Side-chain swaps in a minibinder against a STAS domain protein

The starting design is a 65-residue helical minibinder, modelled with its first helix lying against a STAS domain-containing protein from Oscillospiraceae. All structures and binding effects here are computed estimates that await experimental testing.

Target sequence: MINVELDSKKKAVKVTASGMLKADEVNSYLNELQEIVKKIDPSQYALIIDAREQKAIAPDALPCLEKALKLYTEIPFAKRFSVVLESAVAMQQVKRVGKDEVDQFIMVTSVEEVYKNL

Starting binder: SREKATRYRNRLEFVKILYERMGIDTSEIVAVMAKIKRLLETNASEAEYQKVFEESDRLFEKADQ

In the middle of helix 1, binder F14, I17 and L18 cover a largely hydrophobic patch around target M91, with binder E13 beside target M107. Polar residues flank them: binder R7 and N10 meet target D103, and binder R21 reaches the target loop at L85 and E86. From helix 3, binder D64 forms a salt bridge with target K95. Each step alters the parent sequence, meaning the best design so far.

The first step combines R2K, I17H and E54A. Binder I17 rests on target V84 and M91, while R2 and E54 have no lasting target contact. The modelled interface deteriorates sharply, leaving no reliable binding pose. A more polar side chain on the hydrophobic patch may contribute, but its effect cannot be separated from the other swaps.

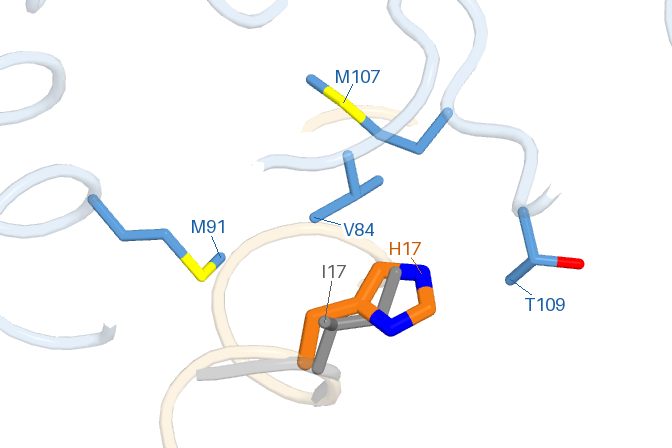
I17H overlaid on the parent pose near target V84 and M91, with the old side chain gray, the new one orange and target residues blue. Only one of the repeated predictions is pictured each time, with dashes for its possible hydrogen bonds; a bond that most other predictions lack is treated as absent in the text.

Next come R11N and L18P. Binder R11 only grazes target D103, whereas L18 sits against target A88, M91 and Q92. The variant is predicted to bind far worse and cannot be placed with confidence. Proline lacks the backbone NH needed for helical hydrogen bonding, so it plausibly distorts the binding helix.

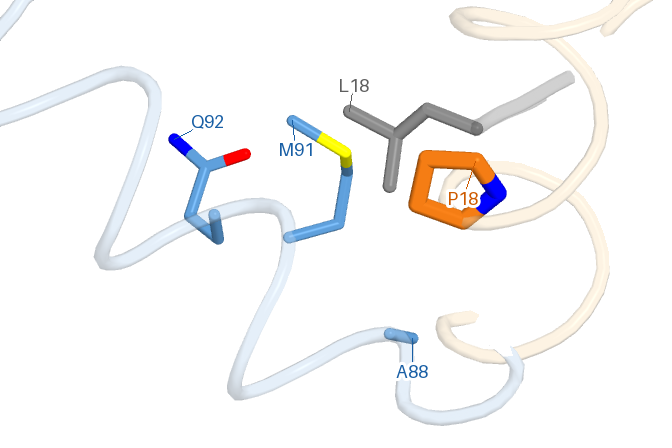
L18P beside target A88, M91 and Q92.

R7K, N10L and E13H change three contacting residues. Binder R7 pairs with target D103, N10 hydrogen-bonds to the target backbone at D103 and F105, and E13 touches target M107. The predicted effect is strongly negative, and the pose becomes uncertain. Leucine cannot make asparagine's side-chain hydrogen bonds, which is one likely cost.

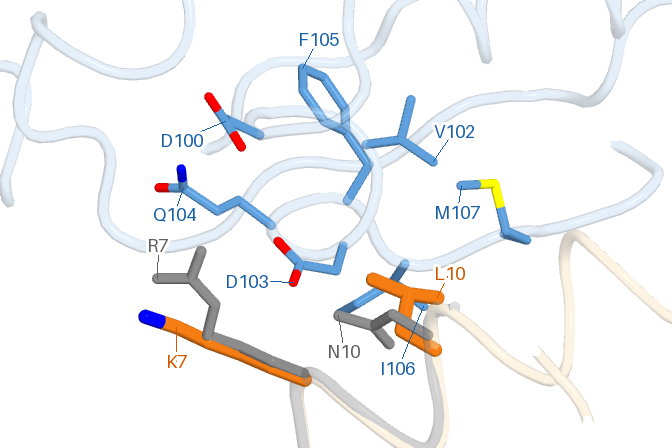
N10L and R7K overlaid on the parent pose, near target D103, Q104 and F105.

The following step brings R9Y, F14K and R21K. Binder F14 nestles among target M91, K95, V102 and M107, R21 hydrogen-bonds to the backbone of target L85, and R9 has no regular partner. The set is predicted to weaken binding greatly. No dependable pose emerges, perhaps because lysine at 14 would put a positive charge among hydrophobic groups and near target K95.

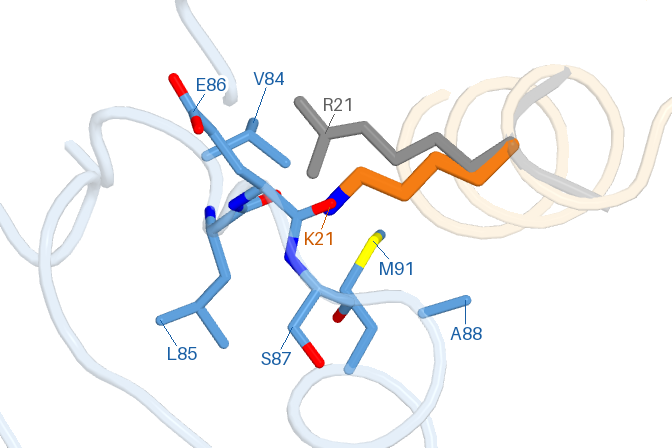
R21K overlaid on the parent pose, beside target L85 and E86.

F14M, L18I and D64A alter two binder residues lying on target M91, along with the salt bridge to target K95. Predicted binding is much worse, with no trustworthy placement. Methionine and isoleucine are still hydrophobic, so shape may matter here, although removing the acid could also explain the result.

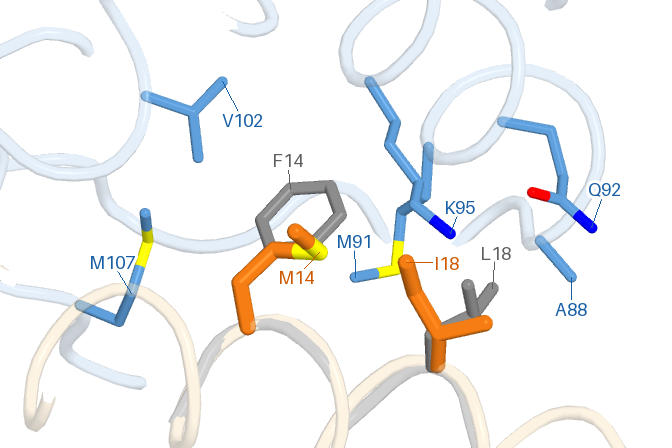
F14M and L18I overlaid on the parent pose, near target A88, M91 and K95.

L39Y and S56A fall in binder helices 2 and 3, where neither original residue keeps contact with the target. The modelled interface improves, and both swaps enter the parent sequence. The new residues also stay off the target, so contacts do not explain the gain; an effect on the binder's own fold is possible.

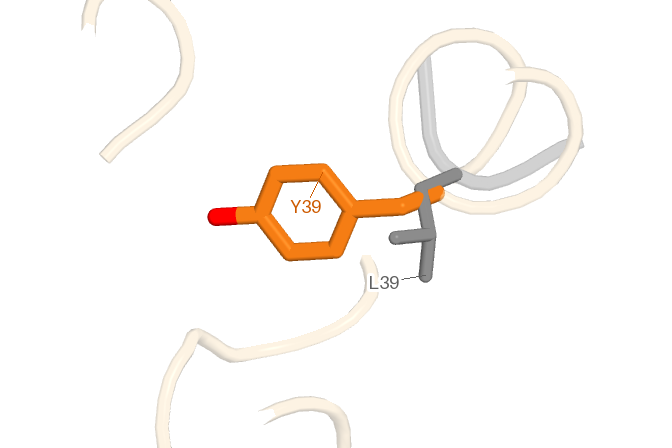
L39Y, with no target residue close enough to draw.

I17H is now tried with E20Q and V52A. In this parent, binder I17 touches target V84, M91 and M107, while E20 and V52 have no stable target contacts. The predicted effect is strongly negative, with the binder's position unresolved. Both sets containing histidine have fared badly so far, but neither tests it alone.

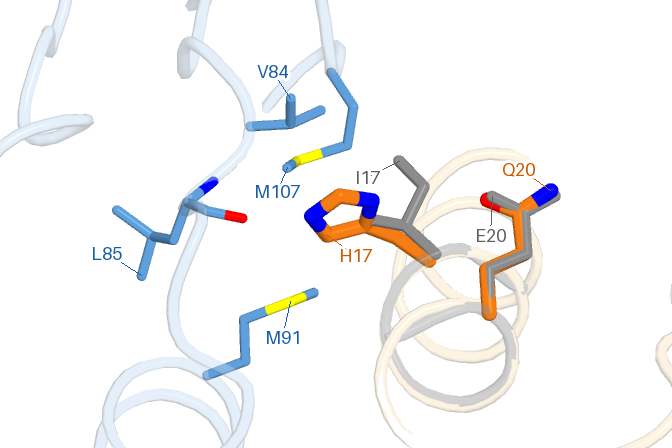
I17H and E20Q overlaid on the parent pose, near target V84, M91 and M107.

I17V and M22T shorten two binder side chains: I17 on the hydrophobic patch, and M22, which brushes target A88 and Q92. The pair is predicted to weaken binding severely, and no convincing pose remains. Valine and threonine both branch close to the backbone and offer less reach, which may cost packing or helix stability.

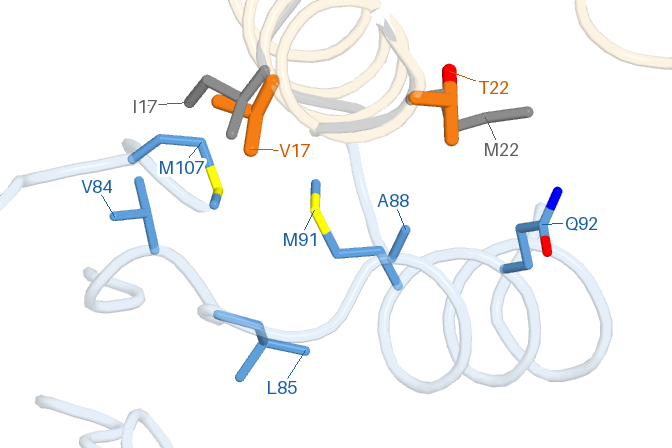
I17V and M22T overlaid on the parent pose, near target V84, A88 and Q92.

S1M and Y19M arrive with Y39L, which restores the original leucine. None of the replaced binder residues holds a contact with the target. The modelled interface deteriorates badly, to the point that the pose is unreliable. Contacts offer no explanation, though the tyrosines may help support the helical bundle.

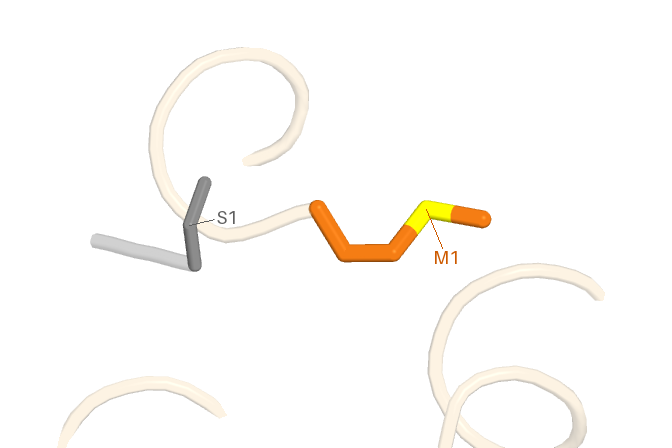
S1M, with no target residue within drawing range.

The next pair is R7L and N10D. Binder R7 forms a salt bridge with target D103 and a hydrogen bond to the backbone of target D100, while N10 bonds to the backbone of target D103. This design is predicted to bind far worse and has no well-defined pose. Removing a positive charge and adding a negative one beside the target's aspartate probably creates repulsion.

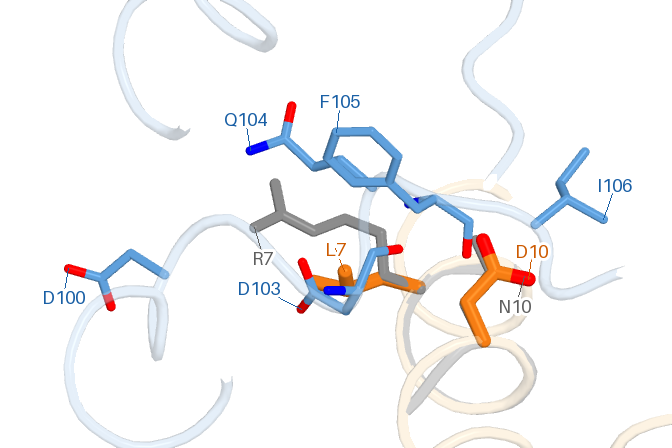
N10D and R7L overlaid on the parent pose, near target D100, D103 and F105.

E13S, V15E and I17H come together. Binder E13 lies against target M107, I17 covers target V84, M91 and M107, and V15 has no persistent contact. The predicted effect is positive, and all three swaps are carried forward.

Binder E15 now forms a salt bridge with target K95, S13 retains target M107, and H17 touches only target V84. Elsewhere, binder R11 loses a hydrogen bond to the backbone of target K99 and sits near the like charge of target K95, and binder R21 loses its packing against target E86. The new salt bridge may outweigh these costs, or the smaller serine may make room for histidine. Either way, histidine is acceptable at 17 in this company.

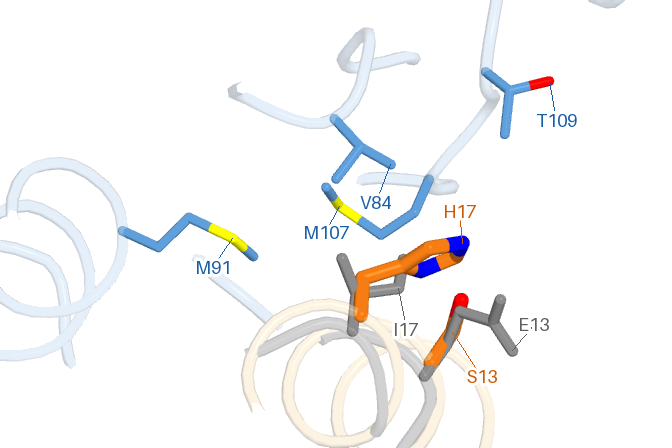
I17H and E13S near target V84, M91 and M107.

R2K, A5G and F60I replace binder residues with no sustained target contact. They are predicted to strengthen binding and join the parent sequence. None of the replacements engages the target either, so the contacts leave this gain unexplained.

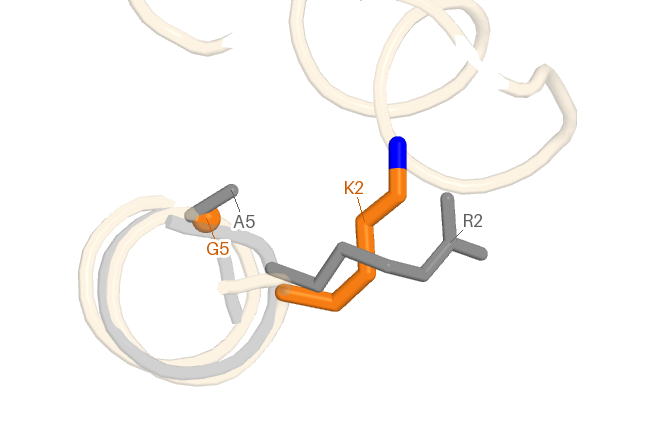
R2K and A5G, with no target residue near enough to show.

R7Q, R9E and L18Y follow. Binder R7 now leans on target D103 and Q104, R9 skims target I106, and L18 meets target A88, M91 and Q92. The variant is predicted to bind worse. Y18 keeps the leucine's partners and binder R21 gains a hydrogen bond to the backbone of target E86, but Q7 loses target Q104. Shorter reach at 7, or less positive charge near target D103, may be responsible.

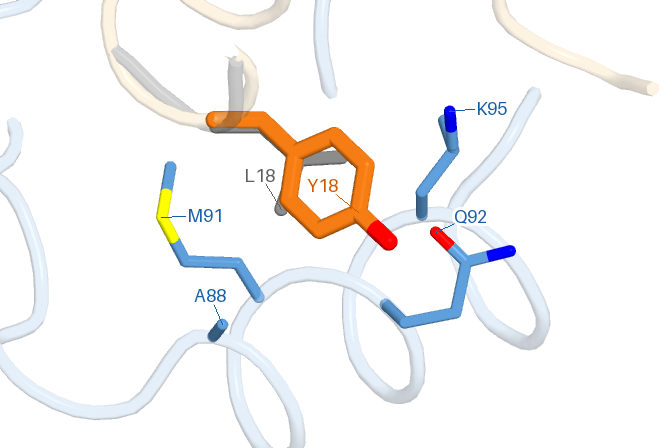
L18Y beside target A88, M91 and Q92.

Another step makes R7Y, R11E and S13T. Binder R7 contacts target D103 and Q104, R11 is close to target K95, and S13 touches target M107. The modelled interface deteriorates steeply, without a credible pose. Glutamate at 11 might seem a good partner for the target's lysine, but target D103 is also nearby and could repel it. The other swaps may share the blame.

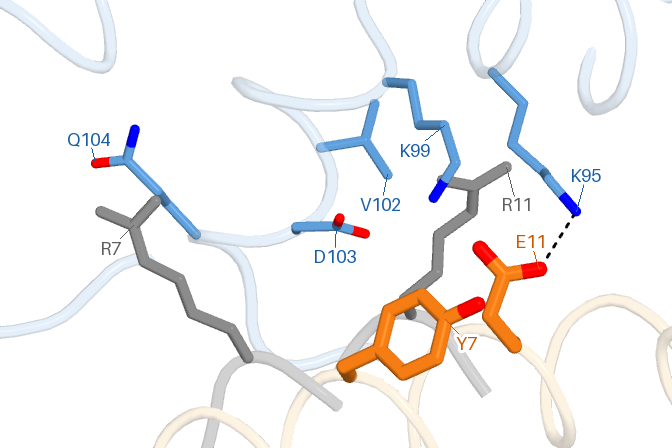
R11E and R7Y near target K95, D103 and Q104.

R7A, R9Q and R21M remove three binder arginines. R7 and R9 lie by target D103 and I106 respectively, while R21 bonds to the backbone of target L85 and rests on target E86 and A88. The predicted effect is negative. M21 spreads across target E86, S87, A88 and M91, and binder H17 picks up target M107, but the backbone bond is gone and A7 no longer reaches target Q104. Extra packing apparently does not repay what the arginines supply.

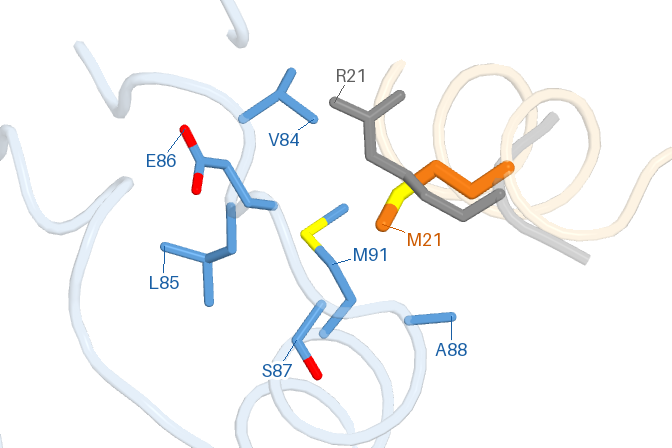
R21M beside target L85, E86, S87 and A88.

H17L and A63Y change the binder histidine on target V84 and a helix 3 alanine whose backbone hydrogen-bonds to target K95. Together they are predicted to weaken binding greatly. L17 adds contact with target M107 and Y63 keeps the backbone bond, but binder E15 no longer packs against target K95. The bulky tyrosine may disturb that region, though such modest contact changes hardly account for so large a drop.

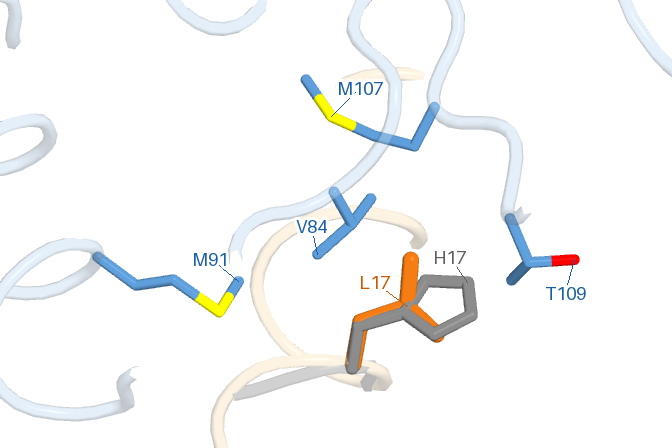
H17L near target V84, M91 and M107.

With R7N, F14N and D64E, the swaps reach the binder arginine at target D103, the ring between target M91 and M107, and an acid paired with target K95. Predicted binding is far worse, and the placement is doubtful. Trading the large hydrophobic ring for a small polar amide is the likeliest cause, although it is not isolated.

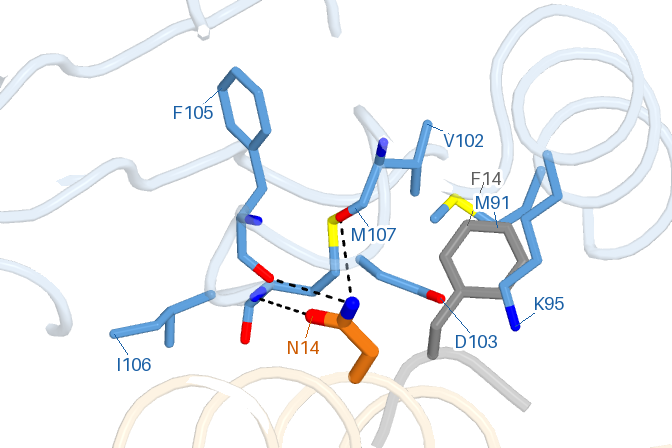
F14N among target M91, K95, V102 and M107.

R7K and E15R replace the binder arginine on target D103 and Q104 and the glutamate paired with target K95. The modelled interface deteriorates markedly. K7 makes no lasting contact, R15 sits near the like charge of target K95, and binder A63 loses its backbone bond to that lysine. Binder R11 and R15 both form salt bridges with target D103, but these seem unable to offset the losses.

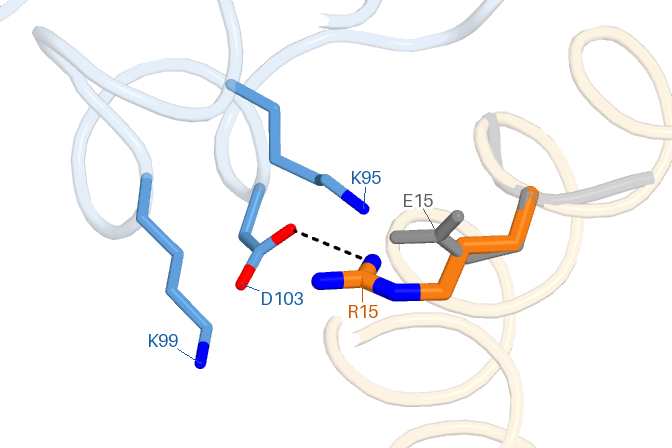
E15R near target K95, K99 and D103.

The best design overall carries R2K, A5G, E13S, V15E, I17H, L39Y, S56A and F60I. It has a confidently modelled interface and is predicted to bind far better than the starting design.

Final binder: SKEKGTRYRNRLSFEKHLYERMGIDTSEIVAVMAKIKRYLETNASEAEYQKVFEEADRLIEKADQ

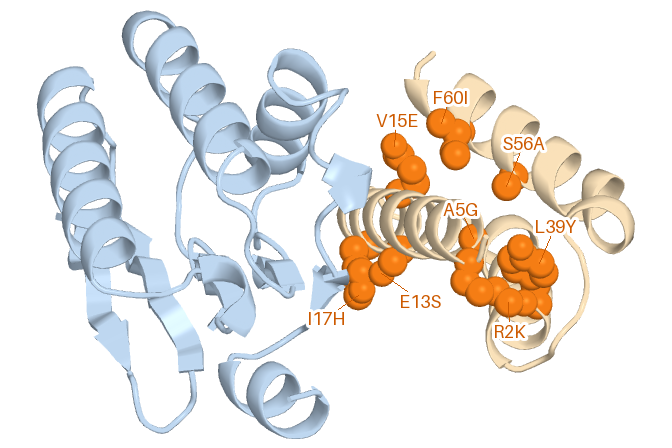
The whole final complex, with the target pale blue, the binder pale orange and side chains that differ from the start as orange spheres.

For this target, the predictions favor a helix with a hydrophobic center and polar ends, with the caution that every swap was tested alongside others. The center is a phenylalanine at binder 14, among target M91, K95, V102 and M107, and a leucine at 18, against target A88, M91 and Q92. Beside them, serine at 13 and histidine at 17 are accommodated when they come with glutamate at 15. At the ends, the favored binder residues are a long arginine at 7, reaching target D103 and Q104, and asparagine at 10 and arginine at 21, both hydrogen-bonding to the target backbone. Target K95 is best met by acids at binder 15 and 64, together with the backbone of A63.

The predictions disfavor designs with proline in the binding helix, a polar or charged residue at binder 14, a positive charge at 15, or acids at 10 and 11 near target D103. They also argue against giving up the backbone hydrogen bonds for hydrophobic contact. Positions away from the target shift predicted binding in both directions, so the rest of the bundle, including binder Y19 and Y39, is best kept as it stands in the final design.